# Antibody Fv design against an AsnC family transcriptional regulator

The binder covers a mixed surface on an AsnC family transcriptional regulator from Hyphomicrobiales: a charged helix end, the loop and strand that follow it, the N-terminus and a nearby strand, and a second helix running into a loop.

Target sequence: MKCVFVQLRCVPGKTYEVADEIYKREIASELFSTSGDFDLLMKLYVDDGVDIGKYINDNILDIAGISRSLTTLTFKAF

Starting Fv: VH: QVQLLQSGAELVRPGASVTLSCKASGYIFTAYPFHWVKQTPVRGLDWIGAFYHVRDFAASNQKVKGRAILTADKSSSTAYMELRSLTSEDSAVYYCTRGGGMSGYDVWGTGTTVTVSS VL: DVLMTQTPLSLPVSLGGQASISCRSSQSLVDSSGYNYLEWYLQKPGQSPKLLIYKGSNRASGVPDRFSGSGSGTDFTLKISRVETEDLGVYYCFQSDYEPRTFGGGTKLEIK

All structures and outcomes here are computed predictions, and no binding has been measured. Numbering is sequential along each chain and follows no antibody scheme. Binder residues are marked heavy or light, and all other residues belong to the target. Each variant is made from the best design so far and compared with it.

1. Heavy I28→N gives a predicted loss. In CDR-H1, the isoleucine rests against target M1 and Y45, while the asparagine keeps only Y45. A polar amide is probably a poorer partner for the methionine than a branched hydrocarbon is. The isoleucine stays.

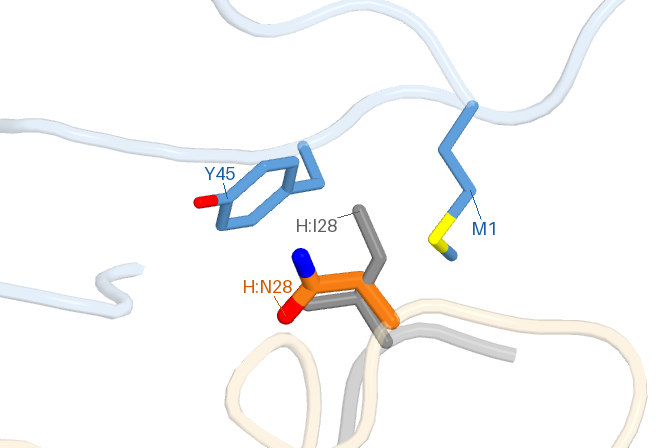
Heavy I28→N, with the old side chain in gray, the new one in orange and target M1 and Y45 in blue. Each close-up shows one of several predicted models, with close polar atoms joined by dashes; the text follows the consensus of the predictions, so the two can differ.

2. Light Y35→E leaves the prediction about level. The CDR-L1 tyrosine lies against target R25; the glutamate gives that up and sits near the like charge of D62. Elsewhere, heavy T30 gains a hydrogen bond to S29 and heavy M102 loses contact with I27. These shifts may offset one another, and the mutation is not kept.

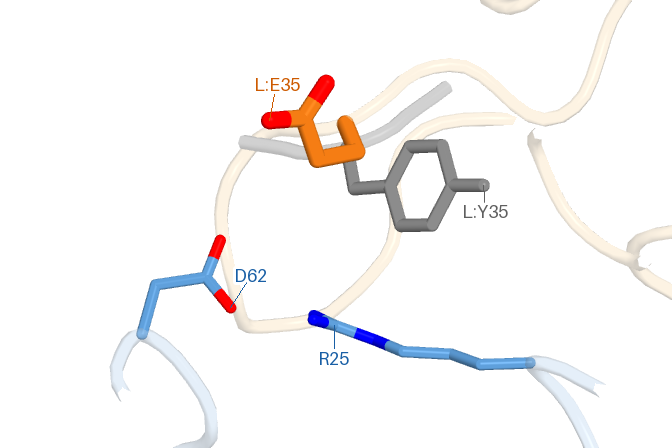
Light Y35→E beside target R25 and D62.

3. Light Y37→H makes no appreciable difference. This CDR-L1 tyrosine hydrogen-bonds to target E21 and leans on K24, whereas histidine finds no steady partner. The light chain also loses polar links to R25, D62 and N59, while heavy T30 gains a hydrogen bond to S29 and heavy Y52 meets Y23. The heavy chain may be compensating. The tyrosine is retained.

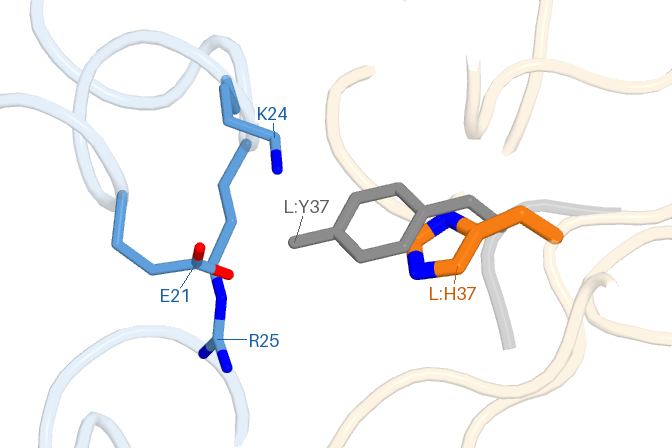
Light Y37→H with target E21, K24 and R25.

4. Heavy G100→P results in a predicted loss. The backbone of this CDR-H3 glycine hydrogen-bonds to target E26, but proline only presses against that residue. Proline has no amide hydrogen and restricts the backbone, either of which could explain the cost. A new hydrogen bond from heavy Y32 to D47 does not make up for it, and the glycine remains.

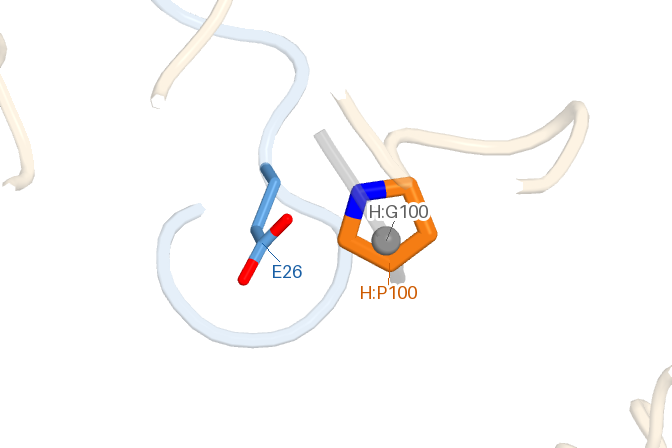
Heavy G100→P next to target E26.

5. With heavy T30→V, the prediction is essentially unchanged. The CDR-H1 threonine makes a backbone hydrogen bond to target S29, while valine only grazes S29 and Y45. That bond seems to matter little in this setting. The mutation is not carried forward.

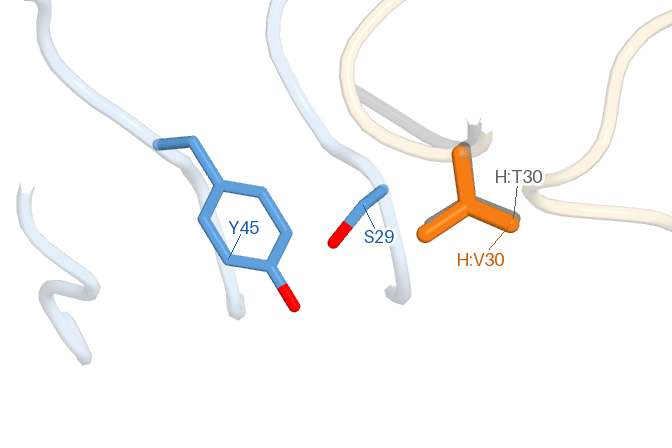
Heavy T30→V near target S29 and Y45.

6. Heavy Y27→F is predicted to be neutral. The tyrosine, also in CDR-H1, just brushes target M1, and phenylalanine has no lasting contact with the target. The hydroxyl appears to contribute little at this edge of the interface, and the starting design remains the best so far.

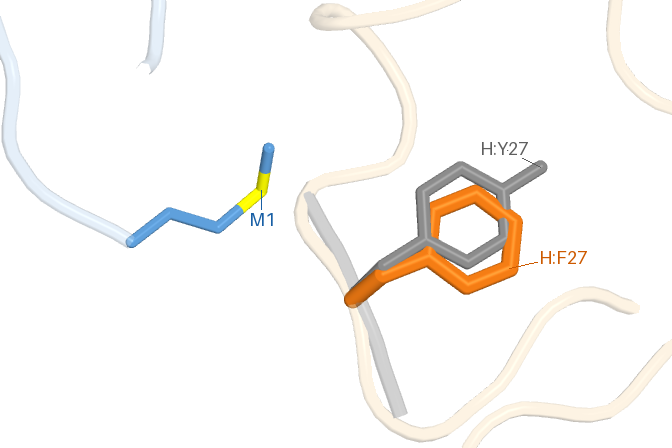
Heavy Y27→F alongside target M1.

7. Heavy I28→L comes out as a predicted loss and is dropped. Like asparagine, leucine keeps target Y45 but loses M1. The heavy T30 backbone bond to S29 and the heavy M102 contact with I27 also go, although light S33 gains a hydrogen bond to the A64 backbone. Since leucine is similarly hydrophobic, isoleucine's shape probably matters as well as its nonpolar character.

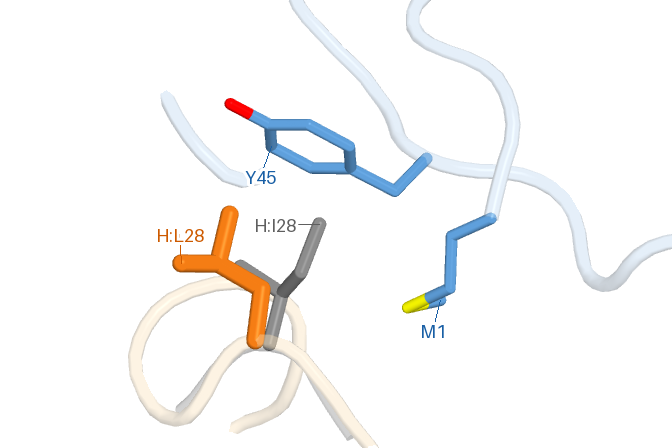
Heavy I28→L with target M1 and Y45.

8. Light D97→P brings neither a predicted gain nor a loss. In CDR-L3, a salt bridge to target K24 gives way to simple packing against the lysine. Light S33 gains a hydrogen bond to R25, while the links from heavy G100 to E26, heavy M102 to I27 and light K55 to N59 disappear. The contacts do not explain why this costs so little. The aspartate stays.

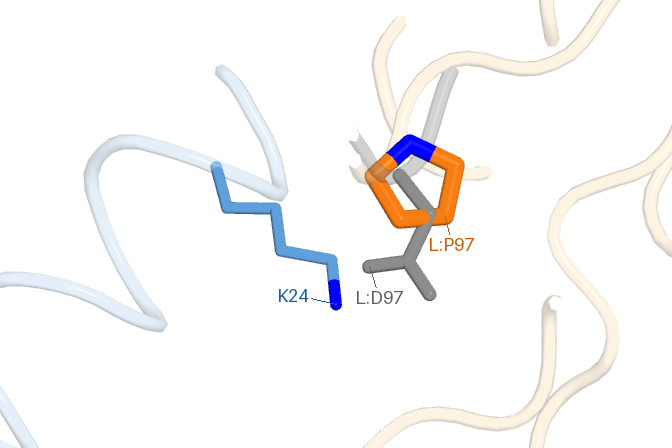
Light D97→P beside target K24.

9. For heavy G100→Y, the result is a predicted loss. The tyrosine lies against target D47 and hydrogen-bonds to it, but the backbones of heavy G100 and heavy G101 lose their bonds to E26. The heavy T30 backbone bond to S29 and the heavy M102 contact with I27 go too. Together with the proline result, this suggests that a small, flexible residue best lets CDR-H3 settle around E26, and glycine is retained.

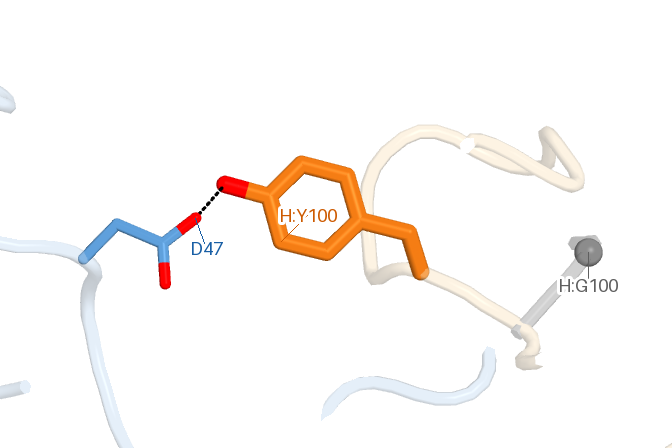
Heavy G100→Y with target D47, the old binder laid onto the new pose.

10. Heavy P33→A + light S33→Y yields a predicted gain. In CDR-H1, the proline rests on target E26, which alanine hardly reaches. In CDR-L1, the serine touches D62 and hydrogen-bonds to its backbone; the tyrosine spreads across E21, D62 and I63 and bonds to the A64 backbone. Heavy T30 gains a hydrogen bond to S29, while heavy G100 loses its bond to E26, and R25 loses its salt bridge with light D31 and its contact with light Y35. The ring's broader coverage is a plausible cause, but neither mutation is tested alone. Both are carried forward.

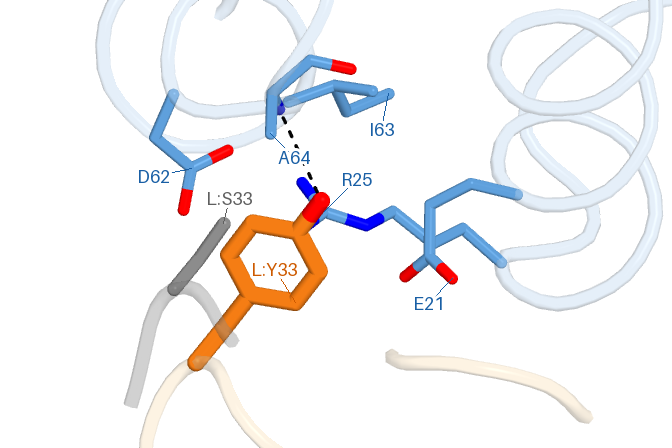
Light S33→Y among target E21, R25, D62, I63 and A64.

11. Heavy A31→M causes a large predicted loss. The CDR-H1 alanine tucks against target M1 and Y45. With methionine, the binder cannot be placed reliably, so its new contacts are unknown. A likely reading is that the space fits a methyl group but not a long side chain. The alanine stays.

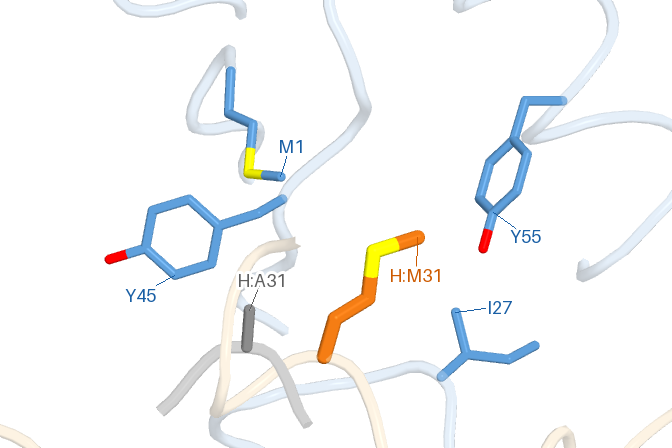
Heavy A31→M with target M1, I27, Y45 and Y55.

12. Light Y33→R leads to a large predicted loss. Arginine forms a salt bridge with target D62 and a hydrogen bond to the D58 backbone, but gives up the tyrosine's contacts with E21, I63 and A64 and approaches the positive R25. Light Y35 also loses the hydrogen bonds it now makes to D62 and the D58 backbone. Repulsion and lost contacts probably outweigh the new charge pair, and the tyrosine is kept.

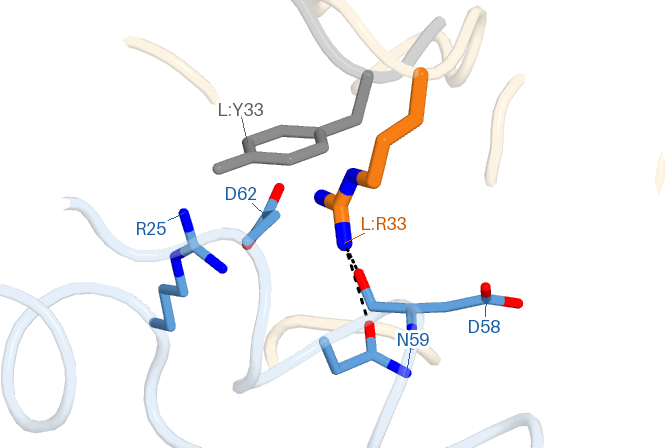
Light Y33→R with target R25, D58, N59 and D62, the old binder overlaid on the new pose.

13. Heavy Y27→P registers a predicted loss. Proline sits more fully against target M1 than the tyrosine does, so the contacts do not account for the result. Because phenylalanine is tolerated here, an aromatic ring may support the shape of CDR-H1, or proline may distort its backbone. The mutation is dropped.

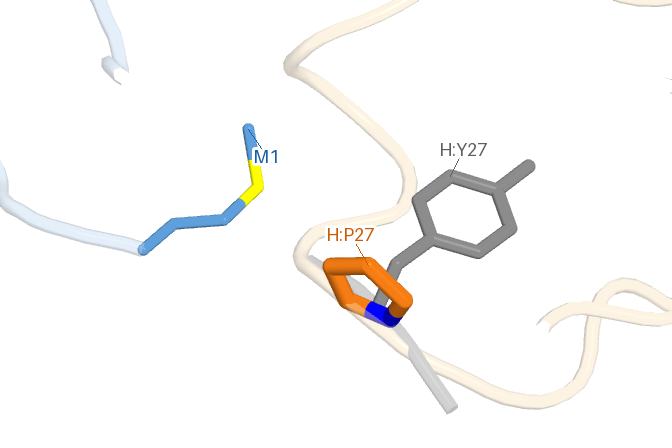
Heavy Y27→P next to target M1.

14. With heavy R55→W, there is a large predicted loss. Both side chains lie against target Y23 from CDR-H2, and heavy Y52 now touches Y23 as well, so the contacts offer no clear reason. The rigid indole may fit less well, or arginine's charge may suit this acidic neighborhood. The arginine remains.

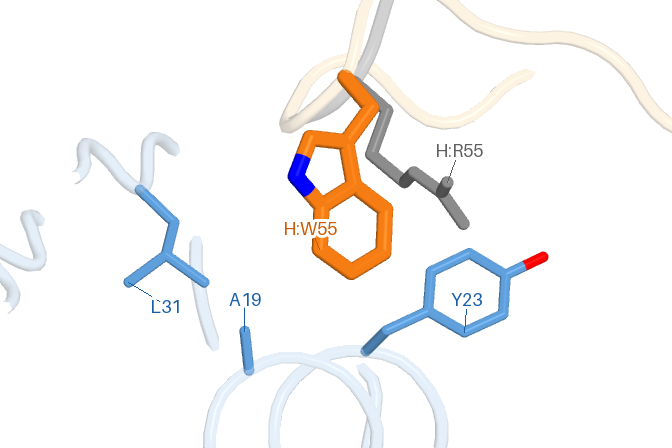
Heavy R55→W near target A19, Y23 and L31.

15. Light S32→R produces a predicted gain. The CDR-L1 serine has no steady target contact, and arginine only skims A64, too little to explain the result. Longer-range attraction to acidic residues such as D62 is one possibility, although no salt bridge appears. This variant becomes the best design so far.

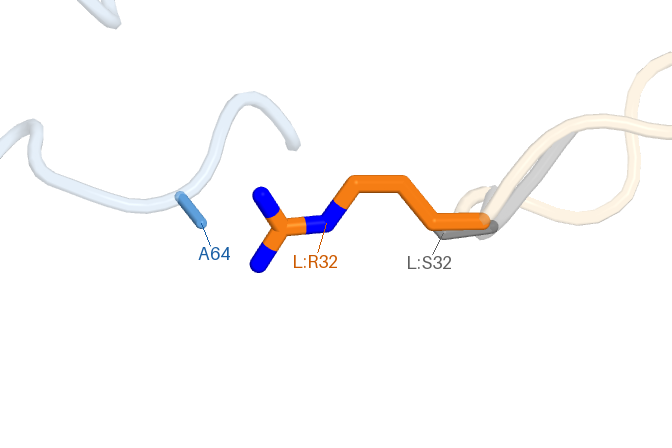
Light S32→R beside target A64.

16. Heavy M102→F gives a predicted gain. At this stage the CDR-H3 methionine rests on target R25. Phenylalanine keeps that contact, reaches N59 and adds a backbone-to-backbone hydrogen bond with R25. The flat, stiffer side chain may seat the loop so that the main chains can pair. The mutation is carried forward.

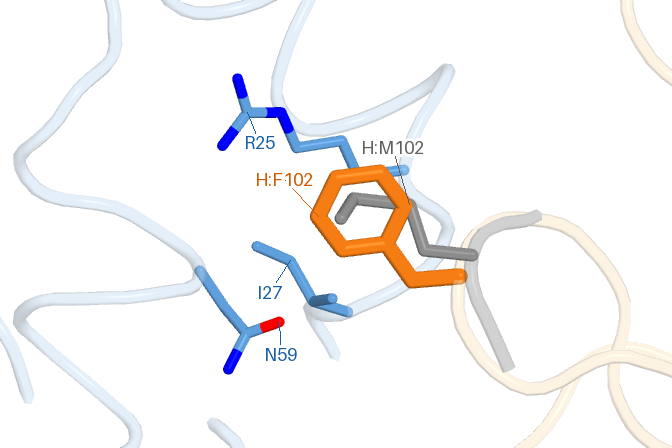
Heavy M102→F with target R25, I27 and N59.

17. Heavy Y52→V shows a predicted loss. The CDR-H2 tyrosine lies against target E26, whereas valine makes no sustained contact. The shorter side chain presumably cannot reach far enough to flank the glutamate, and the tyrosine stays.

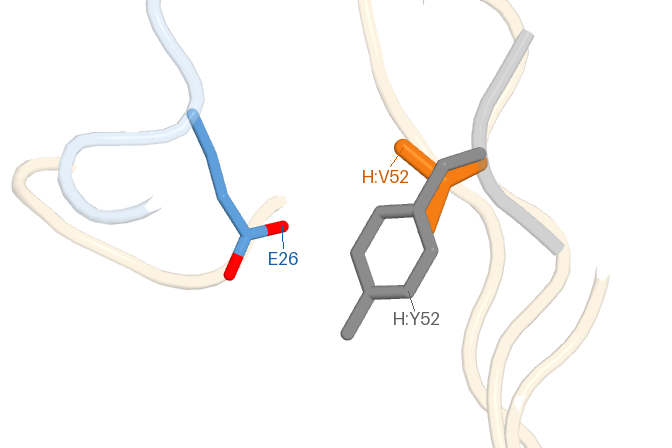
Heavy Y52→V alongside target E26.

18. Light Y35→H leaves the prediction much as it is. The tyrosine touches target D62 and hydrogen-bonds to it and to the D58 backbone, while histidine makes only glancing contact with R25 and D62. Those bonds therefore seem dispensable, and their loss alone is unlikely to explain variant 12. The mutation is not kept.

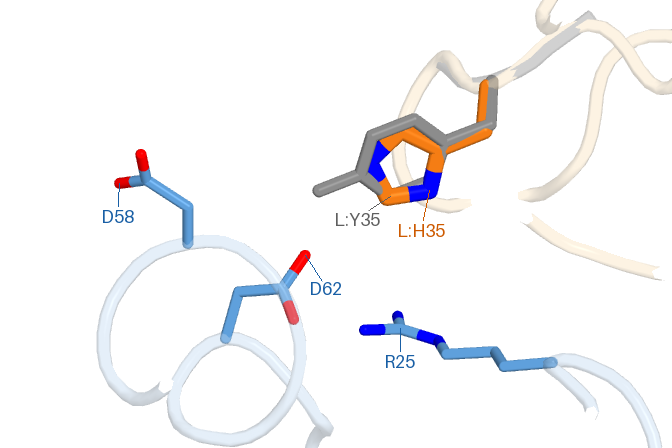
Light Y35→H near target R25, D58 and D62.

The best design overall is variant 16, which carries heavy P33→A + heavy M102→F + light S32→R + light S33→Y. It shows a large predicted gain over the start, and its interface is modelled with confidence.

Final Fv: VH: QVQLLQSGAELVRPGASVTLSCKASGYIFTAYAFHWVKQTPVRGLDWIGAFYHVRDFAASNQKVKGRAILTADKSSSTAYMELRSLTSEDSAVYYCTRGGGFSGYDVWGTGTTVTVSS VL: DVLMTQTPLSLPVSLGGQASISCRSSQSLVDRYGYNYLEWYLQKPGQSPKLLIYKGSNRASGVPDRFSGSGSGTDFTLKISRVETEDLGVYYCFQSDYEPRTFGGGTKLEIK

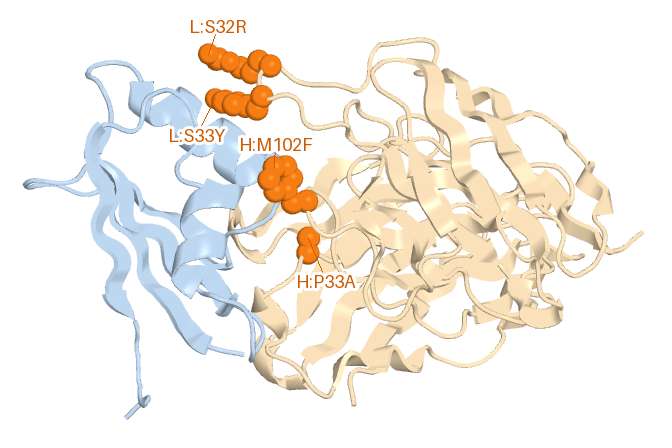
The whole final complex, with the target in pale blue, the binder in pale orange and the side chains that differ from the start as orange spheres.

The predictions favor a binder that surrounds target E26 and the helix end before it. E26 takes a salt bridge from light R101 and hydrogen bonds from heavy H35 and the heavy G101 backbone, while heavy V54 covers Y23 and the stretch from A28 to L31; none of these positions is varied. Among those tested, the preferences are glycine at heavy 100, tyrosine over valine at heavy 52, arginine over tryptophan at heavy 55, and phenylalanine at heavy 102 against R25 and N59.

On either side, shape appears to count. The M1 and Y45 patch favors a branched isoleucine at heavy 28 and a small alanine at heavy 31. The loop from D62 to A64 favors tyrosine over arginine at light 33, a tyrosine introduced together with alanine at heavy 33, while arginine helps at the more peripheral light 32. Heavy 30 and light 35, 37 and 97 tolerate the replacements tried, without gain. The predictions argue against proline at heavy 27 or 100, bulk at heavy 31 or 100, and a positive charge placed close to target R25.